Substitutions in a minibinder against very short patch repair endonuclease

The target, very short patch repair endonuclease: MPARLGPPPEPSSAAVSRSMKGNKARNTKPELELRRLLREAGYPGYRLHWKKAPGHPDIAYPGRRVAIFVNGCYWHRCPHCRPPSPKANSQFWERKFELNQERDARKQRELEEAEWTVLVVWECELREEPNRVLAVILGVLGRKR

The starting 68-residue minibinder: QEKADPKASLEDFLNMLRYSSNGGPYTEGMLDYLKDQGITPQEAIDYLEEMKEKLEPEKFRDIIALLQ

In silico complex, binder last:
Amino acid sequence: MPARLGPPPEPSSAAVSRSMKGNKARNTKPELELRRLLREAGYPGYRLHWKKAPGHPDIAYPGRRVAIFVNGCYWHRCPHCRPPSPKANSQFWERKFELNQERDARKQRELEEAEWTVLVVWECELREEPNRVLAVILGVLGRKR
Amino acid sequence: QEKADPKASLEDFLNMLRYSSNGGPYTEGMLDYLKDQGITPQEAIDYLEEMKEKLEPEKFRDIIALLQ
């Protein structure tokens, strides 16, 4: 695995600590919205952060071998909305973005080698065109039974 | 502790917020970023108050609560 920066110090404020404990790395607002749409469309049987699939996809349908990643646009460097690159400490952030992209590519490759269909949903796409995103997902899920 | 221009650091912080959902990568580095740049939570709050029209109201509320 590519090297990672060392862990940050523990947060010192109660408000910051509560937010970090509130699963800000999981259950993001786009994840919650997509899960709601999937339930309403008749597909409530997903698993969350499924550890038995390579890459621990955010949303998984194990029986259908469909893995869904809900990517934040800034950190995963969305090709559609093209978020600006940081101006401060650019070398640090370039390395962090490279490590994220390498991890994303590895997760996708491992899932595909295990015969999973991988769907990447960008938060901007879900925010701007939720029905189109849902239609693509439902098309895949309906084919997989 | 060599830091970029504080204004550039605050502008990068704003763009992190504008182009990201709450949660996810934020817990990996956002608060450490502010500390690393020498930006106190109050300084970030003050800047965001000036720039609040550039953030969705819910996101503004959530990040202010996080910084307090």

The site includes the target's helical residues Tyr74, Trp75, Phe92 and Trp93, a loop stretch from Cys81 to Asn89, and charged residues such as Lys29, Arg103 and Glu123. All structures and binding outcomes here are predictions, with no measurements behind them. Each design alters the parent sequence, meaning the best binder so far, and replaces it only if it does better.

1. G29F replaces a glycine in binder helix 2, whose contacts are unknown because the starting design cannot be placed reliably. In which direction does predicted binding change? Upward, and G29F is kept. Phe29 packs against target Ser19, Trp75 and Trp93, so its ring probably supplies a hydrophobic anchor that glycine cannot.

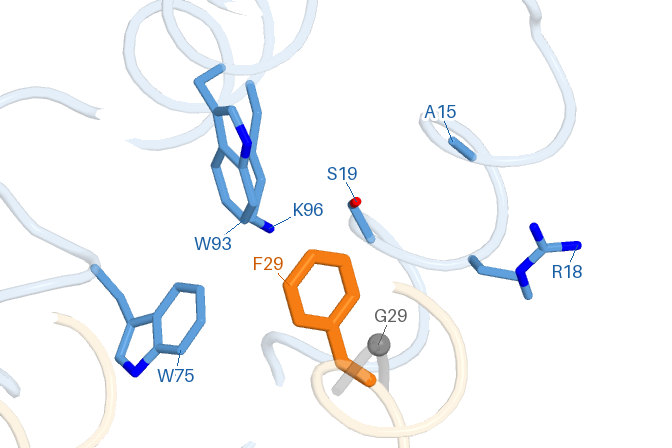
G29F near target Ser19, Trp75 and Trp93, with the old residue gray, the new orange and the target's residues blue. Only one of the repeated predictions is pictured each time, with dashes for its possible hydrogen bonds; the description keeps to bonds found in a majority of the models.

2. Asp36 in helix 2 grazes target Ala15. Would D36E disrupt binding? No, predicted binding looks undisturbed, and the parent sequence stays. Glu36 only brushes target Ser12, suggesting that neither acid contributes much.

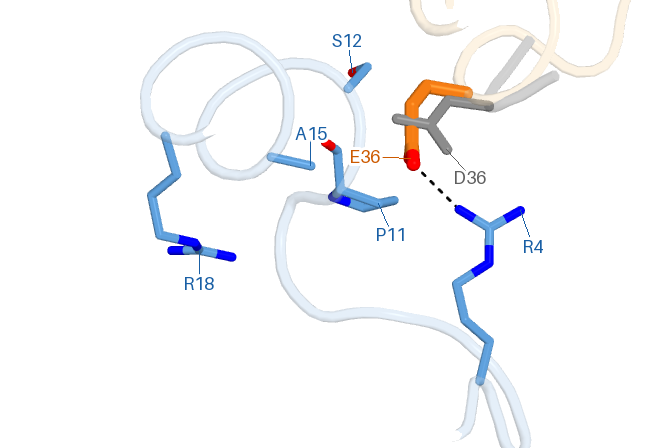
D36E beside target Ser12 and Ala15.

3. Ser9 in helix 1 lightly touches target Ala88. Is S9V good or bad for binding? Good, by prediction, and it is carried forward. Val9 also just grazes Ala88, but the binder shifts and its Phe29 gains packing against target Phe92 and Lys96, so the benefit may be indirect.

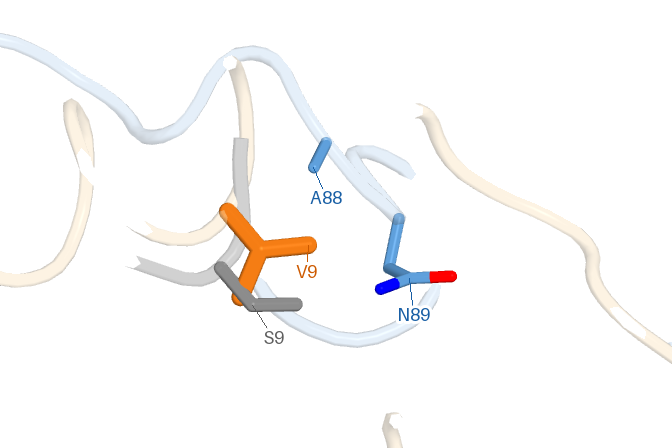
S9V beside target Ala88 and Asn89.

4. Asn15 in helix 1 rests on target Pro84, while loop residue Ser20 skims target Tyr74, Trp75 and Glu123. With N15M and S20Y, does the binder become less sticky? Yes, it is predicted to be less sticky. Met15 packs against target Pro84 and Pro86, but Tyr20 finds no lasting partner. Backbone hydrogen bonds from binder Tyr19 to target Tyr74 and binder Ser21 to target Glu123 disappear, perhaps outweighing the added packing.

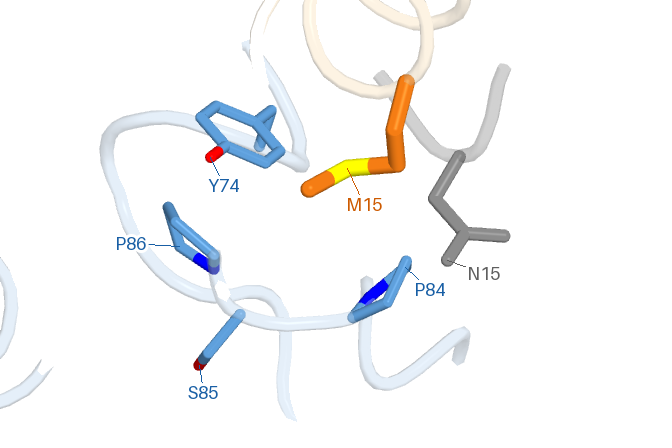
N15M near target Pro84 and Pro86.

5. Tyr19 in helix 1 packs against target Tyr74, Cys81, Pro83 and Pro84 and shares a backbone hydrogen bond with Tyr74. Which way does modelled binding move with Y19R? Upward, and Arg19 enters the parent sequence. It retains only the Tyr74 and Pro84 packing. The gain may come from repositioning, which costs some contacts but adds others, including a hydrogen bond from binder Tyr26 to target Arg103.

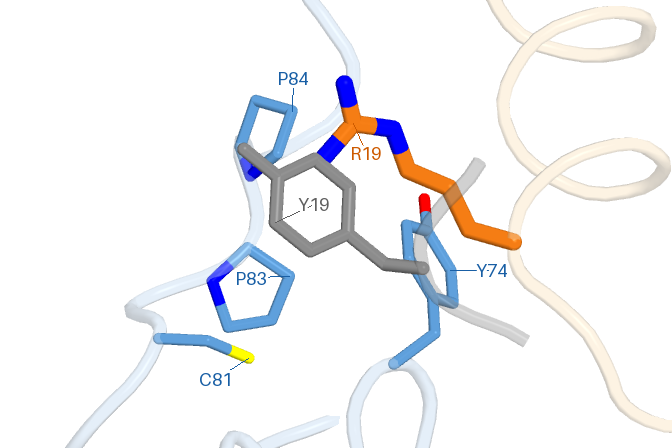
Y19R among target Tyr74, Cys81, Pro83 and Pro84.

6. N22V in a loop and A44S in helix 3 replace residues with no stable target contact. What is the direction of any change? Predicted binding improves, and both are kept. The binder shifts, but neither new residue engages the target, leaving the gain unexplained.

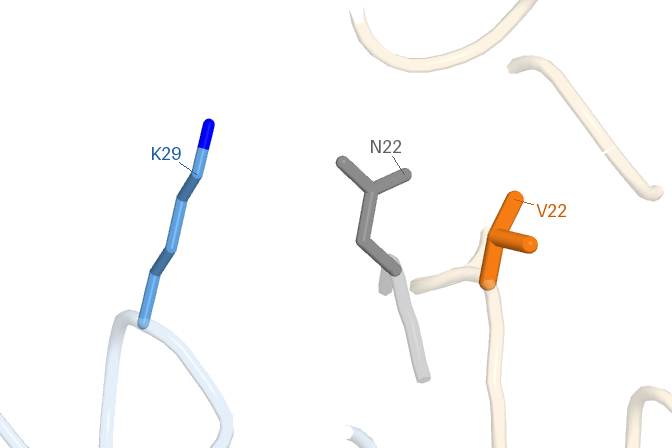
N22V with target Lys29.

7. Loop residue Glu2 has no regular partner on the target. Would E2L disrupt binding? No, computed binding is about the same, and the parent sequence stands. Leu2 is equally unengaged, which probably explains the indifference.

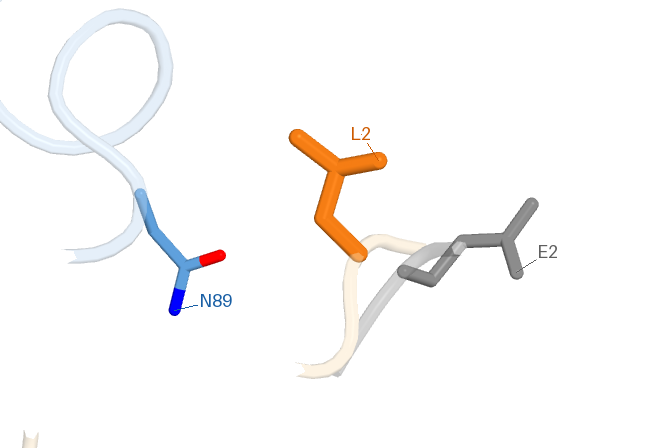
E2L with target Asn89.

8. Asp12 in helix 1 packs against target Pro86 and hydrogen-bonds to the backbone of Lys87 and Ala88. Tyr26 in helix 2 lies against target Trp75 and Asn100 and hydrogen-bonds to Arg103. Are D12Q and Y26W together good or bad? Very bad for predicted binding, with no reliable placement remaining. Glutamine may overreach the target loop, and tryptophan is bulkier and lacks tyrosine's hydroxyl, but their effects cannot be separated.

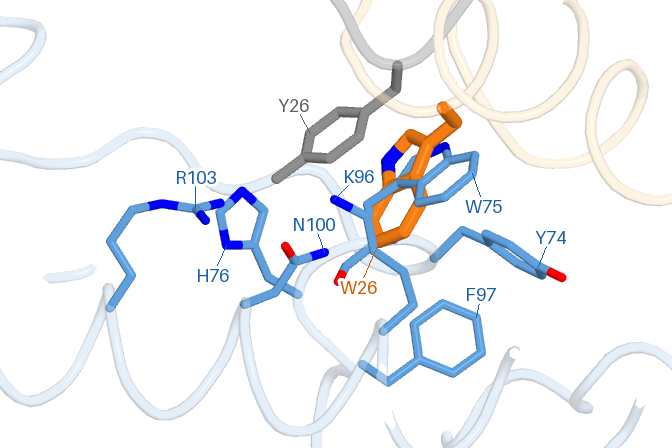
Y26W overlaid on the earlier pose, near target Trp75, Asn100 and Arg103.

9. Loop residue Pro25 just reaches target Ala25. Does P25V make the binder less sticky? Yes, in the prediction it does, although Val25 packs against target Asn23 and Lys24. Proline's rigidity just before helix 2 may be worth more than that packing.

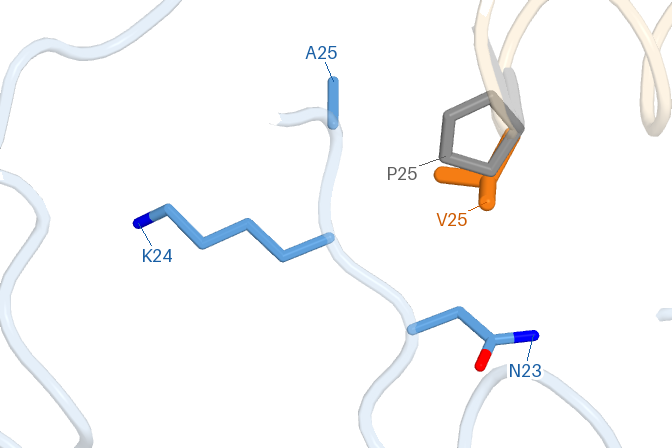
P25V beside target Asn23, Lys24 and Ala25.

10. In helix 2, Glu28 has no persistent target contact and Gln37 hydrogen-bonds to target Asn89. Where does predicted binding go with E28L and Q37G? Sharply downward, and the binder's position becomes uncertain. Glycine removes the bonding amide and may loosen the helix, though Leu28 could also contribute.

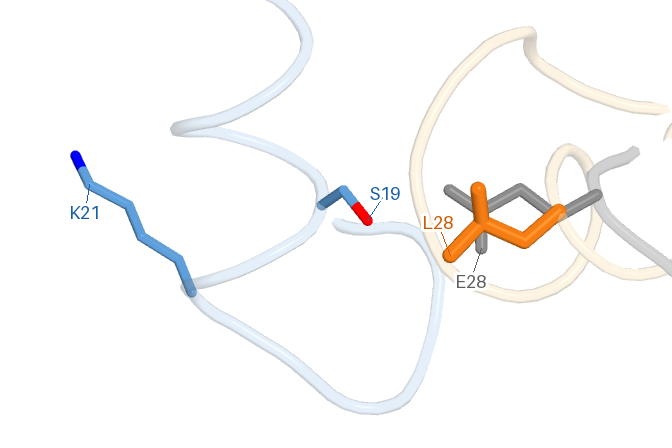
E28L with target Ser19 and Lys21.

11. Leu31 in helix 2 makes no lasting contact with the target. In which direction, if any, does L31P change binding? Predicted binding deteriorates greatly, and no dependable complex emerges. Proline probably distorts the helix that presents the binder's Tyr26, Phe29 and Tyr33.

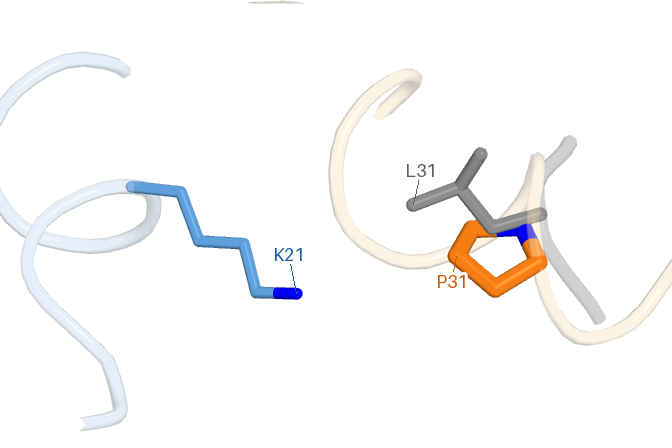
L31P overlaid on the earlier pose, with target Lys21.

12. Phe29 in helix 2 nestles against target Trp75, Phe92, Trp93 and Lys96. Would F29Y disrupt binding? Yes, modelled binding is severely disrupted. Tyr29 touches the same residues, so the contacts alone do not explain it. One possibility is that its hydroxyl is costly to bury among these rings.

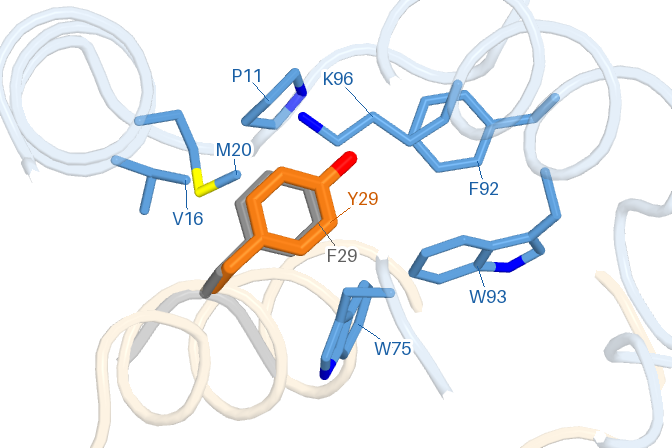
F29Y among target Trp75, Phe92, Trp93 and Lys96.

13. Glu58 in helix 4 has no firm target contact in this parent sequence. Is E58D good or bad? Neither, by prediction, and it is not kept. Asp58 preserves the charge and also lacks a partner, so little seems to be at stake.

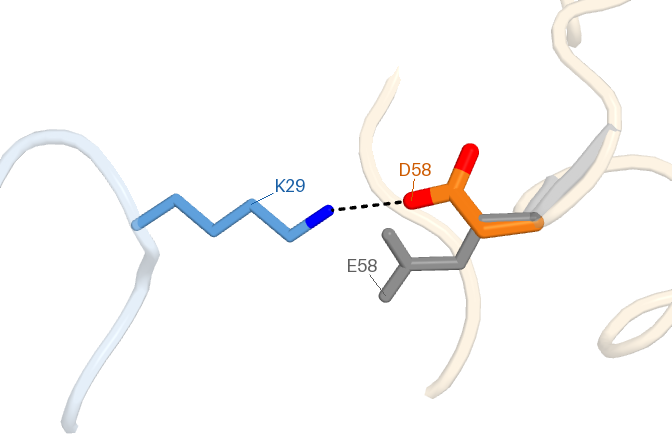
E58D with target Lys29.

14. Tyr26 in helix 2 packs against target Trp75 and Asn100 and hydrogen-bonds to Arg103. Is the binder less sticky with Y26D? Yes, it is expected to be. Asp26 keeps only the Trp75 contact. Although an acid could pair with arginine, aspartate is probably too short to span this patch.

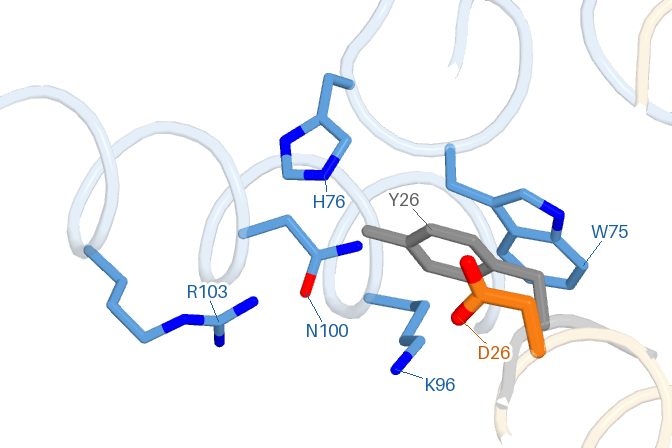
Y26D near target Trp75, Asn100 and Arg103.

15. Loop residue Ala4 brushes target Ala88 and Asn89. Which way does binding move with A4H? The prediction stays flat, so Ala4 remains. His4 packs against Asn89, but hydrogen bonds from binder Ser20 to target Trp75 and binder Gln37 to target Asn89 are lost, possibly cancelling the gain.

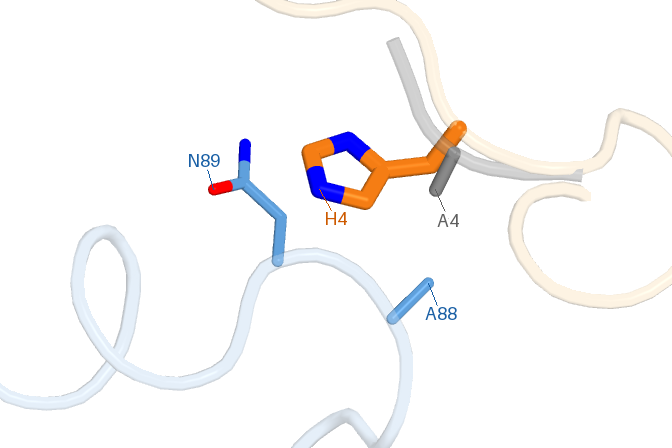
A4H beside target Ala88 and Asn89.

16. Tyr33 in helix 2 hydrogen-bonds to target Asn89 and Trp93 and packs against Phe92 and Trp93. What direction does binding take with Y33M? Steeply downward, in the model. Met33 keeps only the Trp93 packing, while binder Phe29 loses target Phe92 and binder Gln37 loses target Asn89. Tyrosine's ring and hydroxyl appear to organize this region as flexible methionine cannot.

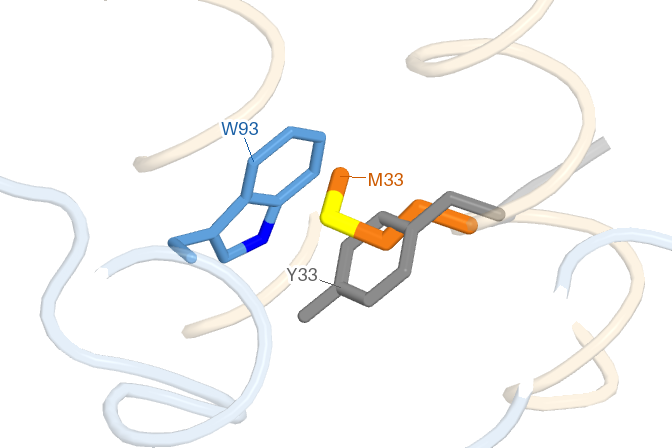
Y33M beside target Trp93.

17. Loop residue Gly23 shares a backbone hydrogen bond with target Ala25. Would G23L disrupt binding? Yes, predicted binding suffers badly, and the binder has no convincing position. The loop may need a backbone shape, or a close approach, that leucine hinders.

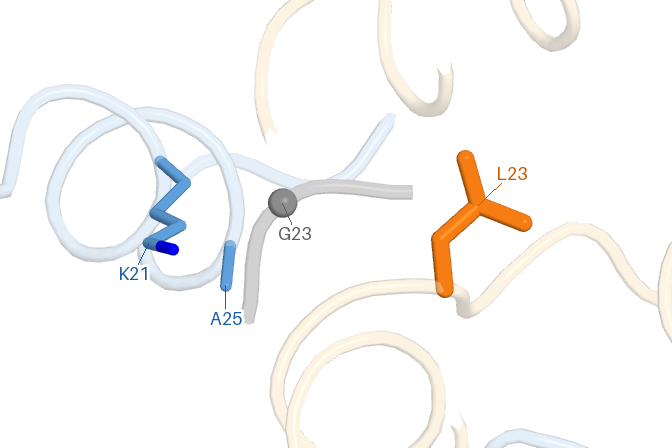
G23L overlaid on the earlier pose, near target Lys21 and Ala25.

18. Arg19 in helix 1 leans on target Tyr74 and Pro84. Is the reversal R19Y good or bad? Good for predicted binding, and it is kept. Tyr19 adds packing against target Cys81 and Pro83 and backbone hydrogen bonds with Cys73 and Tyr74. The opposite substitution helps in design 5, before N22V and A44S, so the preference seems to depend on the surrounding sequence.

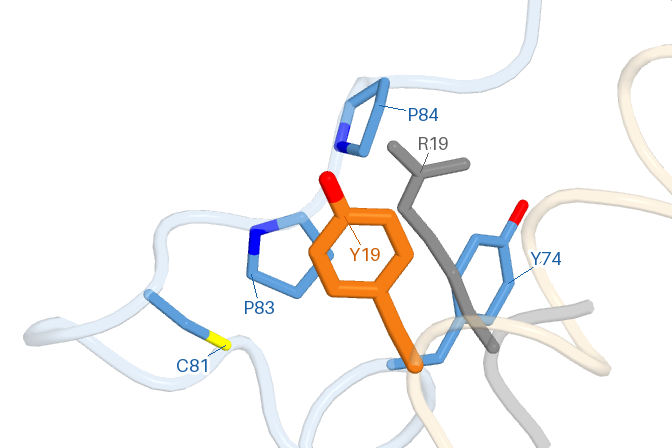
R19Y among target Tyr74, Cys81, Pro83 and Pro84.

19. Asn15 in helix 1 packs against target Pro84, and Glu58 in helix 4 now forms a salt bridge with target Lys29. Do N15S and E58V make the binder less sticky? Yes, predicted binding weakens. Ser15 only skims target Tyr74 and Pro84, Val58 loses the bridge, and binder Ser20 loses its hydrogen bonds to the target backbone. The smaller side chain, the missing charge or both could be responsible.

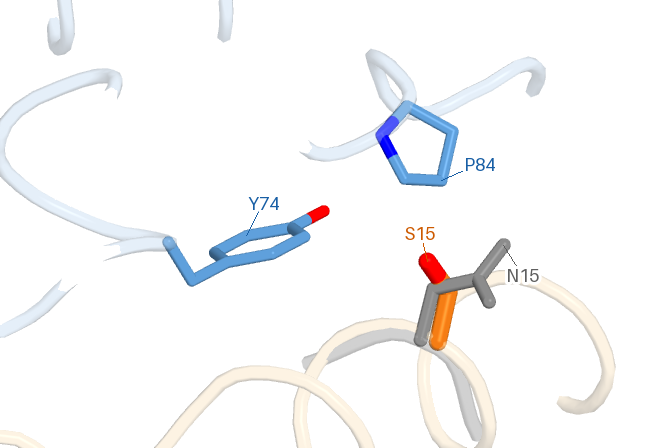
N15S near target Tyr74 and Pro84.

The best overall is design 18, which carries S9V, N22V, G29F and A44S and is predicted to bind far better than the start: QEKADPKAVLEDFLNMLRYSSVGGPYTEFMLDYLKDQGITPQESIDYLEEMKEKLEPEKFRDIIALLQ

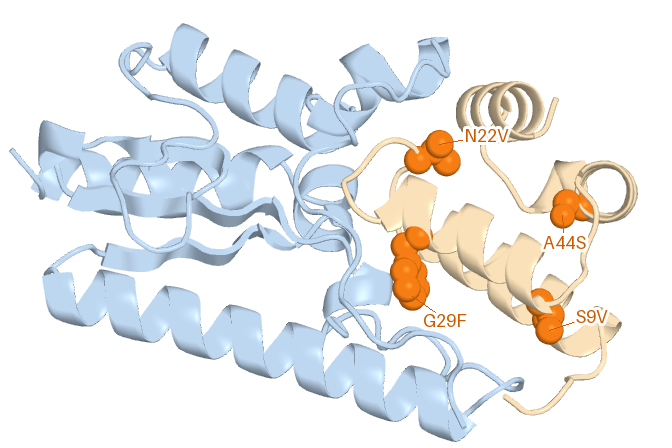
The final complex, with the target pale blue, the binder pale orange and side chains that differ from the start as orange spheres.

The predictions favor an aromatic face on binder helix 2. Position 29 suits phenylalanine, without a hydroxyl, against target Trp75, Phe92 and Trp93. Positions 26 and 33 suit tyrosines that both pack and hydrogen-bond, reaching target Asn100 and Arg103 on one side and Asn89 and Trp93 on the other. Binder Met16 and Met30 add nonpolar packing against target Trp75.

Around this core, the favored design holds the target's Cys81 to Asn89 loop with binder Asp12, Asn15, Tyr19 and Gln37, although the choice at 19 depends on context. Binder Ser20 and Ser21 supply hydrogen bonds, and the acids Glu58 and Asp62 pair with target Lys29 and Lys24. Binder Val9 and the Val22 and Ser44 pair are favored despite little or no direct contact.

The predictions argue against proline within helix 2, bulk at Gly23, valine in place of Pro25 and removing the rings at 26 or 33. They also suggest caution about extra packing that comes at the expense of backbone hydrogen bonds.